Target, a chemotaxis protein from Alcaligenaceae: MTTPAPMNRQQRRQLEQQRARQRAQRRVERPVHIPMMRKLRDQISLDMHLALARLRTAPHDDARTDLASTIHTVGVAIANNRRFAEELDHLNAGAEALQAYAASAPLTDEQLAVLAHTCAVIDTILGLIDVPTLWQAEKVAIALVRQQRAAQEQRA

Starting binder, a nanobody (VHH): QVQLVESGGGLVQPGGSLRLSCVASGFTFSPDNPAVPGWFRQAPGKEREGLSLIDAGPDGETSYSDSVKGRFTISRDNAKNTVYLQMNSLKPEDTAVYYCVAYILRGGRIYQYWGQGTQVTVSS

Predicted structure:
Amino acid sequence: MTTPAPMNRQQRRQLEQQRARQRAQRRVERPVHIPMMRKLRDQISLDMHLALARLRTAPHDDARTDLASTIHTVGVAIANNRRFAEELDHLNAGAEALQAYAASAPLTDEQLAVLAHTCAVIDTILGLIDVPTLWQAEKVAIALVRQQRAAQEQRA
Amino acid sequence: QVQLVESGGGLVQPGGSLRLSCVASGFTFSPDNPAVPGWFRQAPGKEREGLSLIDAGPDGETSYSDSVKGRFTISRDNAKNTVYLQMNSLKPEDTAVYYCVAYILRGGRIYQYWGQGTQVTVSS
Repeated sequence: MTTPAPMNRQQRRQLEQQRARQRAQRRVERPVHIPMMRKLRDQISLDMHLALARLRTAPHDDARTDLASTIHTVGVAIANNRRFAEELDHLNAGAEALQAYAASAPLTDEQLAVLAHTCAVIDTILGLIDVPTLWQAEKVAIALVRQQRAAQEQRA
Repeated sequence: QVQLVESGGGLVQPGGSLRLSCVASGFTFSPDNPAVPGWFRQAPGKEREGLSLIDAGPDGETSYSDSVKGRFTISRDNAKNTVYLQMNSLKPEDTAVYYCVAYILRGGRIYQYWGQGTQVTVSS
């Protein structure tokens, strides 16, 4: 089989989103002050708030993972900056709330409040850091989470 | 207490090579300890620039900034708890203080550690 089946509308939309992320990652490596940078920040914020909204209504593994990935990415981006020390504490509280969340158990109202505050703090940070810093942080966060999952699977 | 100690900097002519080492103590680079060590540099009057990262897990994935890709190679030796940066085809614009960095995920928290830096000067 050499020719894939035609994609449906949802698959085309997902592919377009992935292509947009890849283009944004490439442009993040070129320090540019243009609408593409703003679109990347807006997309990160939108994805984050959508993930939080999904966690409020029902447990969703993708939403938990997406939110944790964003928290860790921004946490790495500000980890070496004393200006953001208080914000890092808030991000760590959000990460701990997600880590305490069992895969099958819904978040408590307290955990959701911590996460909502974390998301508001992240929105502020996204307006204050540059795009190349975010791109490097994303690579680190992905690697850290992957190593953590591998270690957990070995114990299972 | 986690410490990172760089060595191997110095004066080198354009086109030359240097190998930097970063020895960690208070933490072990292993597949069981999620960590991403790497290298940054800071030239006079410029912001710190990330150069290279290496996944300390079993796959050892690496990444490089465009400014050094093809010229610099990051590697690790977990038995020696050491990360290396091999720098080839050095240019005057590579003159900077080079820092070892490590990101560590433990207990749901991200910790970042920096070495004190080692000077690299590329000059005729």

The site was mostly helical, formed by target residues from H72 to Q99 and from V140 to Q148, with N80 in a loop. Binder V36, Y103, L105 and I110 covered a hydrophobic patch made of target V76, V140 and L144. Around it, CDR1 met target Q147, CDR2 met target R146, and CDR3 reached target N80, E96 and Q99.

All structures and binding outcomes here are predictions, with no experimental measurements behind them. Each mutant was made from the baseline, the best binder up to that point, and compared with it. Numbering is sequential along each chain and follows no antibody scheme.

## Mutant 1: position 34

The replacement was P to F at position 34 in CDR1, where proline rested against target Q147 and Q148. It was expected to weaken the complex. The mutant could not be placed reliably; a bulky aromatic ring may have fitted poorly, or the loop may have needed proline's rigidity.

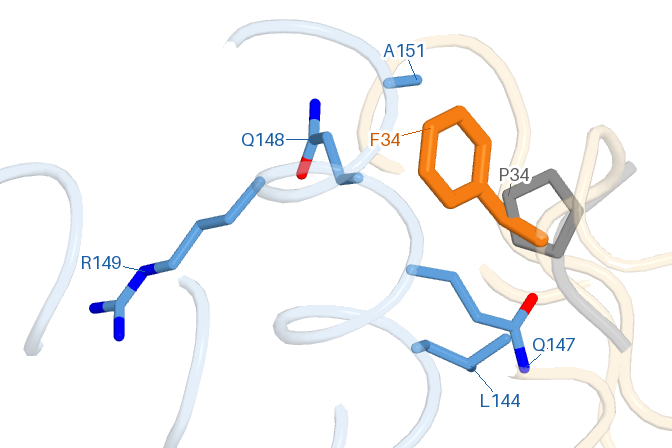
P to F at position 34 near target Q147 and Q148, with the old side chain gray, the new one orange and target residues blue. Only one of the repeated predictions is pictured each time, with dashes for its possible hydrogen bonds; a bond that most other predictions lack is treated as absent in the text.

## Mutant 2: position 110

I to T at position 110 altered a CDR3 residue that lay against target H72, V76 and L144. The replacement was predicted to be unfavorable for binding. No dependable pose emerged, but smaller, polar threonine probably suited this largely hydrophobic surface less well.

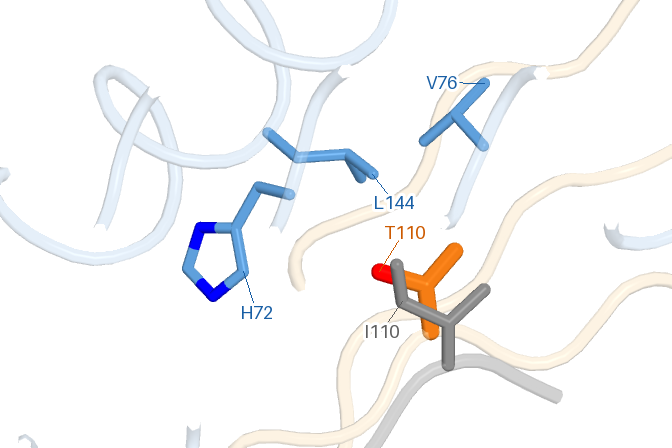
I to T at position 110, with target H72, V76 and L144.

## Mutant 3: positions 61 and 103

This mutant combined E to R at position 61 in CDR2 with Y to M at position 103 in CDR3. The glutamate had formed a salt bridge with target R146, and the tyrosine had covered target V76 and V140. Computationally, the mutant bound unfavorably compared with the baseline. Its placement was uncertain, and either charge repulsion or lost aromatic packing could have been responsible.

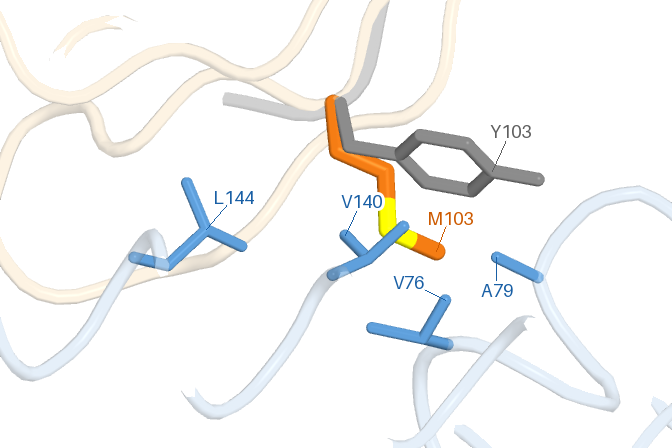
Y to M at position 103, overlaid on the baseline pose near target V76 and V140.

## Mutant 4: positions 34 and 109

P to H at position 34 came with R to N at position 109 in CDR3. The proline had touched target Q147 and Q148, while the arginine had touched target N92 and formed a salt bridge with E96. When modeled, the pair appeared to impair binding. No clear pose resulted; losing either loop rigidity or the charge pairing may have mattered.

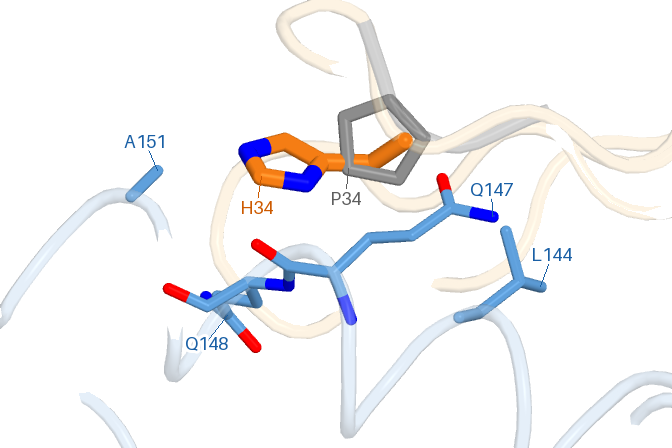
P to H at position 34, beside target L144, Q147 and Q148.

## Mutant 5: position 112

Q to D at position 112 changed a CDR3 glutamine that lay on target A79 and N80 and hydrogen-bonded to the latter's backbone. With this replacement introduced, predicted binding was weakened. The new contacts were unresolved, but aspartate is shorter and lacks an amide donor, so it probably could not keep that bond.

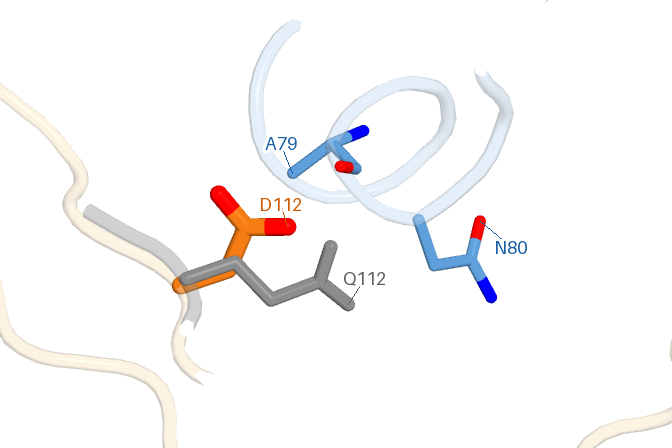
Q to D at position 112, with target A79 and N80.

## Mutant 6: position 108

G to A at position 108 added a methyl group in CDR3, where glycine had made only a backbone hydrogen bond to target Q99. The replacement was expected to strengthen the complex, and it entered the baseline.

Alanine nestled against target A95, E96 and Q99 and added a backbone bond to H72. The backbones of binder G107 and I110 gained bonds to target Q148 and N92, respectively, although binder E61 lost its salt bridge and D55 its packing against target Q147. The methyl probably filled a small space and helped seat the loop.

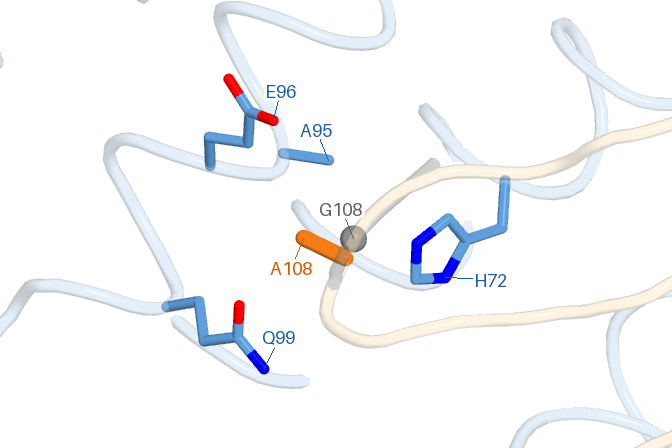
G to A at position 108 near target H72, A95, E96 and Q99, with the old binder overlaid on the new pose.

## Mutant 7: position 59

D to S at position 59 removed a CDR2 charge that had no consistent contact with the target. The replacement was predicted to be highly favorable for binding and was kept.

Serine only grazed target R146, but binder E61 regained its salt bridge to that arginine, while binder A108 lost its backbone bond to target Q99. Less crowding of negative charge near binder D55 and E61 may have helped, though the contacts hardly explained so large a gain.

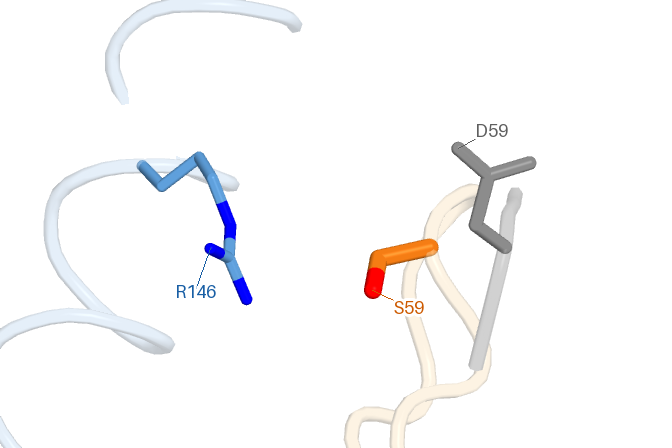
D to S at position 59, beside target R146.

## Mutant 8: position 110

The replacement was I to P at position 110, where isoleucine now touched target H72 and V76 and made a backbone hydrogen bond to N92. In the computation, this binder compared unfavorably with the baseline.

Proline lay against target G75, V76, A79 and L88 without that bond. Binder A108 lost its bond to target H72 and its packing against Q99, and binder R109 traded packing against target E96 for L88. Proline's constrained backbone, which lacks an amide hydrogen, probably unsettled the loop.

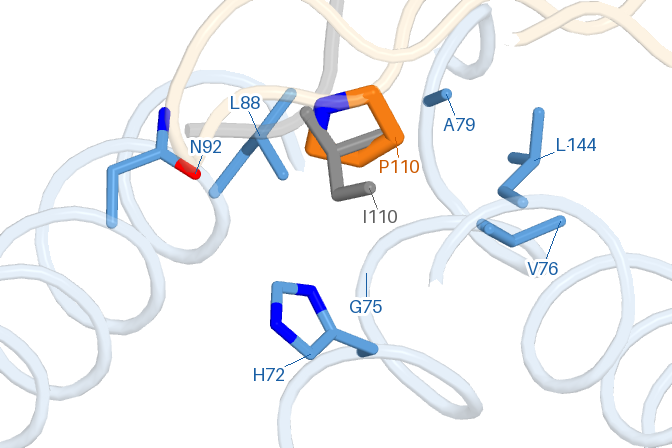
I to P at position 110, among target H72, V76, L88 and N92.

## Mutant 9: position 57

G to V at position 57 enlarged a CDR2 residue that just brushed target Q147. As modeled, it appeared to impair binding. Valine packed against that glutamine, but binder P34 lost contact with target L144, suggesting that the added bulk disturbed the fit of CDR1.

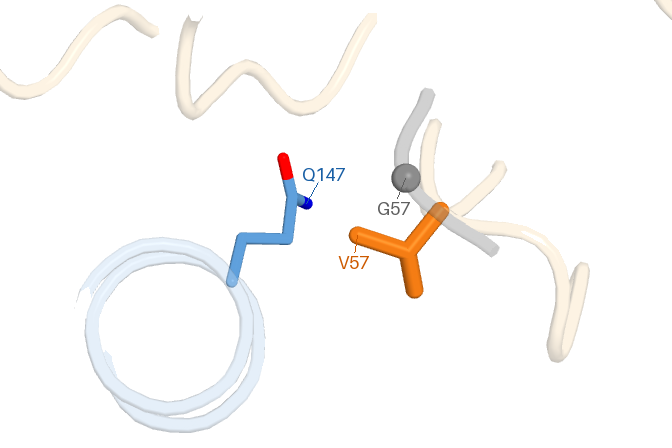
G to V at position 57, beside target Q147.

## Mutant 10: positions 32 and 109

D to E at position 32 in CDR1 accompanied R to S at position 109. The aspartate had scarcely reached target A151; the arginine had lain along target N92 and E96, forming a salt bridge with the latter. When both were introduced, predicted binding improved, and both were carried forward.

Glutamate remained peripheral. Serine still touched target N92 and hydrogen-bonded to E96 through both side chain and backbone, and binder A108 gained a backbone bond to target E96 too. These bonds may have outweighed a flexible salt bridge, though this mutant alone could not separate the replacements.

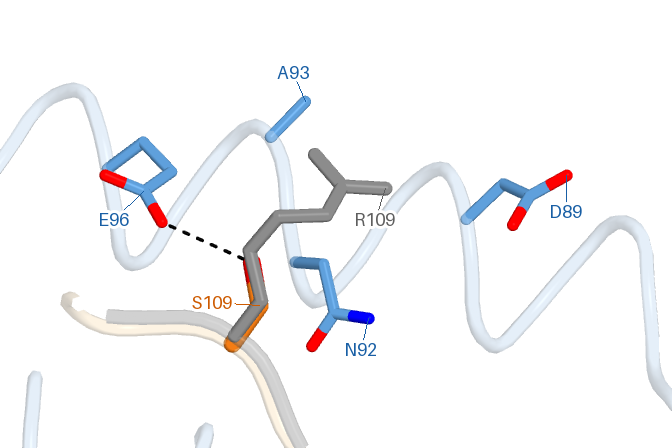
R to S at position 109, near target N92 and E96.

## Mutant 11: positions 105 and 107

L to K at position 105 was paired with G to A at position 107, both in CDR3. The leucine had covered target L144, V145 and Q148, and the glycine backbone had bonded to Q148. The pair was expected to weaken the complex greatly. No trustworthy pose was found; a charge on a hydrophobic surface and strain in the turn were both plausible causes.

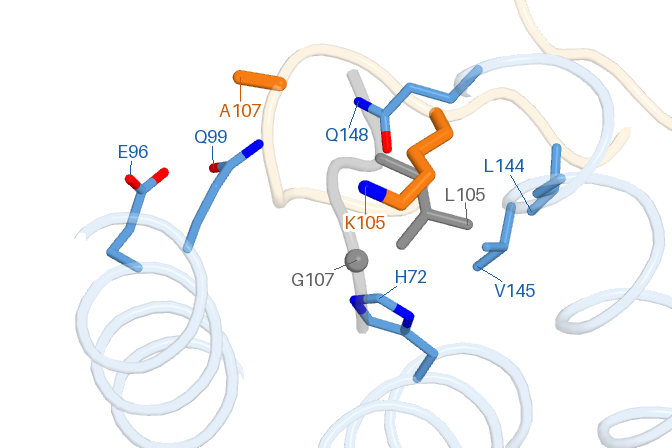
L to K at position 105 and G to A at position 107, near target L144, V145 and Q148.

## Mutant 12: positions 108 and 110

This mutant joined A to N at position 108 with I to T at position 110. The alanine had touched target A95, E96 and Q99, with backbone bonds to H72 and E96. The isoleucine had touched target H72 and V76 and bonded to N92. The combination was predicted to be strongly unfavorable for binding.

Asparagine made only a hydrogen bond to target Q99, while threonine bonded to target H72 and touched V76 and L144. Binder P34, L105 and S109 each lost a contact. The new polar bonds apparently did not make up for the disturbed fit.

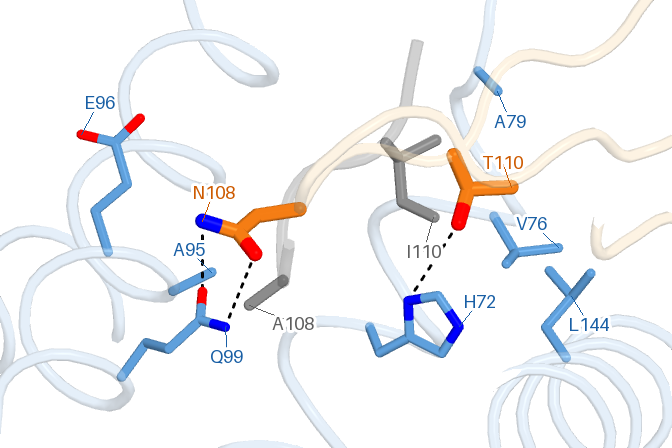
A to N at position 108 and I to T at position 110, near target H72, V76 and Q99.

## Mutant 13: position 107

The replacement was G to L at position 107, whose backbone hydrogen-bonded to target Q148. Computationally, the mutant bound far less favorably than the baseline. That bond survived, but binder A108 and S109 lost their backbone bonds to target E96. Glycine probably allowed a turn shape that positioned its neighbors.

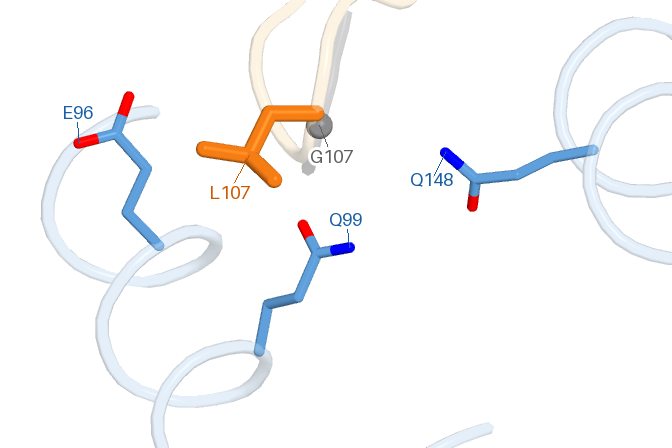
G to L at position 107, with target E96, Q99 and Q148.

## Mutant 14: positions 105 and 112

L to D at position 105 came with Q to G at position 112. The leucine had contacted target L144, V145 and Q148, and the glutamine target A79 and N80. Modeled together, the replacements appeared to impair binding severely. The pose was unreliable, but an acid beside hydrophobic residues, the missing glutamine side chain, or both could have been the cause.

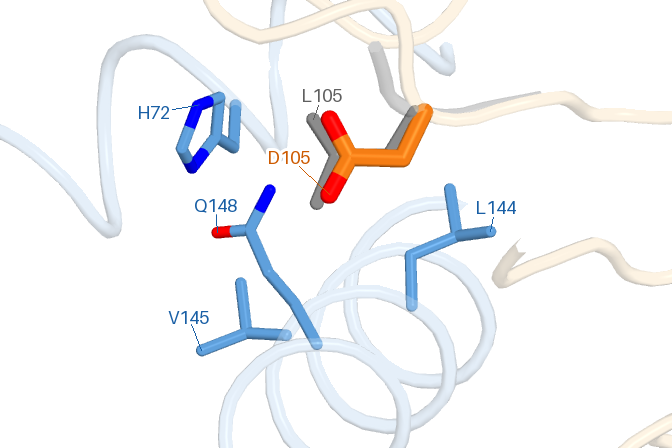
L to D at position 105, overlaid on the baseline pose near target L144, V145 and Q148.

## Mutant 15: position 32

E to D at position 32 restored the starting residue where glutamate skimmed target A151. On its introduction, predicted binding was essentially unchanged, and the baseline kept glutamate. Aspartate formed a salt bridge with target R155, perhaps too exposed to help. This pointed to binder S109 as the likely source of the gain in mutant 10.

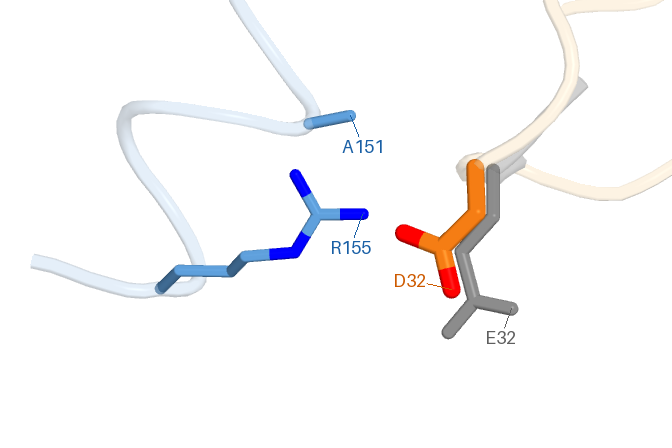
E to D at position 32, with target A151 and R155.

## Mutant 16: positions 33 and 108

N to L at position 33 in CDR1 was combined with A to T at position 108. The asparagine had lightly touched target Q147, and the alanine had engaged target H72, A95, E96 and Q99. The pair was expected to leave the complex much weaker.

The binder shifted. Threonine touched target A95 and Q99 without alanine's backbone bonds, and binder S109 lost its hold on target N92 and E96. Leucine stayed marginal. Crowding by the branched threonine was plausible, but an effect on CDR1 could not be excluded.

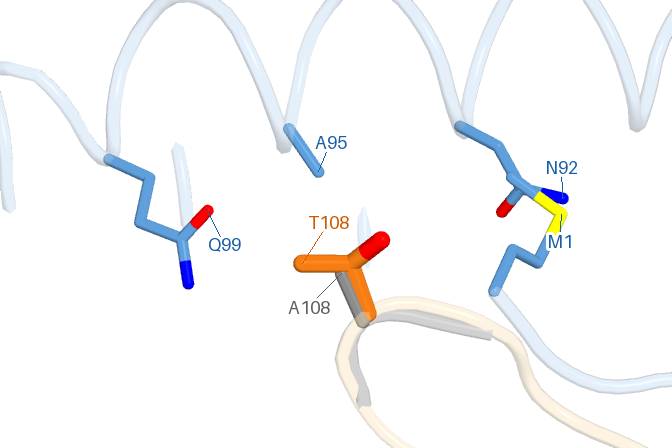
A to T at position 108 near target N92, A95 and Q99, with the old binder overlaid on the new pose.

## Mutant 17: position 108

A to N at position 108 was made alone, where alanine had fitted against target A95, E96 and Q99 and bonded to H72 and E96. It was predicted to be very unfavorable for binding. Asparagine still touched target A95 and Q99 but made neither backbone bond. With alanine ahead of both glycine and asparagine, the space seemed to suit about one methyl group.

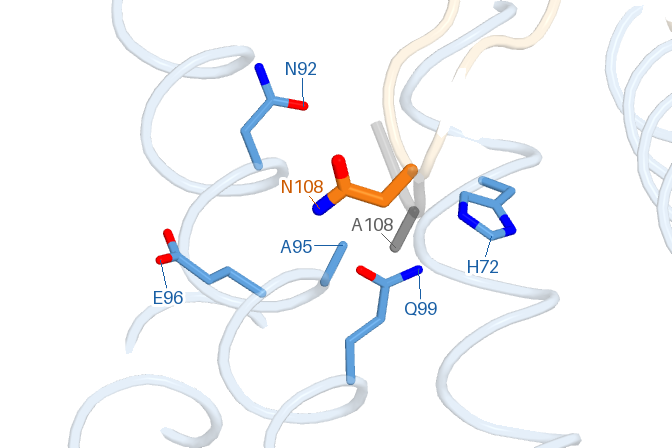
A to N at position 108, among target H72, A95, E96 and Q99.

## Mutant 18: positions 105 and 112

L to V at position 105 and Q to N at position 112 shortened two side chains. The leucine had spanned target L144, V145 and Q148, and the glutamine target A79 and N80. In the model, this binder bound much less favorably than the baseline.

Valine reached only target L144, whereas asparagine hydrogen-bonded to target N80 and the A79 backbone. Binder P34 lost contact with target L144, and binder A108 and S109 lost their backbone bonds to target E96. Reach probably mattered at one or both positions.

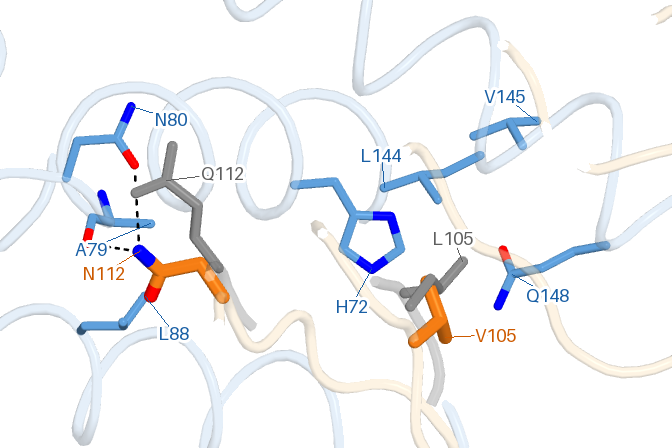
L to V at position 105 and Q to N at position 112, near target A79, N80, L144 and V145.

## The best design and what the target favored

The best design was mutant 10: QVQLVESGGGLVQPGGSLRLSCVASGFTFSPENPAVPGWFRQAPGKEREGLSLIDAGPSGETSYSDSVKGRFTISRDNAKNTVYLQMNSLKPEDTAVYYCVAYILRGASIYQYWGQGTQVTVSS

It carried D to E at position 32, D to S at position 59, G to A at position 108 and R to S at position 109. It was predicted to bind far better than the start, with a confidently modeled interface.

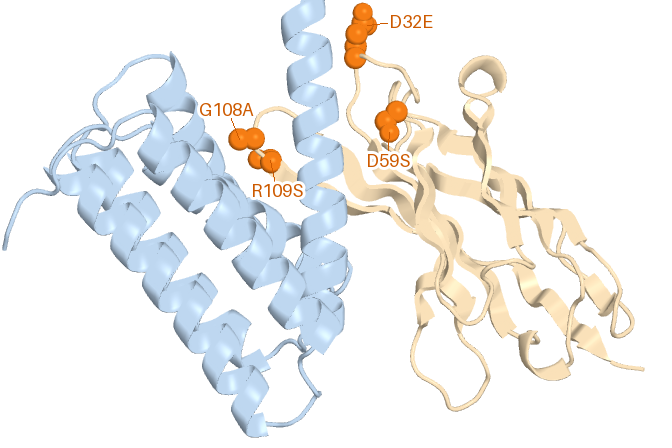
The final complex, with the target pale blue, the binder pale orange and side chains that differ from the start as orange spheres.

The predictions favored hydrophobic cover for target V76, V140, L144 and V145, supplied by binder P34, V36, Y103, L105 and I110. They also favored a compact CDR3 turn, with glycine at 107, alanine at 108 and serine at 109, hydrogen-bonded to target Q148, H72 and E96. At the edges, the best model had the long amide of binder Q112 reaching the backbone of target N80, and acidic binder D55 and E61 paired with target R146, with neutral serine at 59.

The predictions argued against bulk at binder positions 34, 57, 107 and 108, threonine or proline at 110, and aspartate at 59 or 112. Charged or shorter residues at 105 also fared badly, though only paired replacements tested them. Overall, the models favored preserving the hydrophobic packing and CDR3 backbone bonds over adding isolated contacts.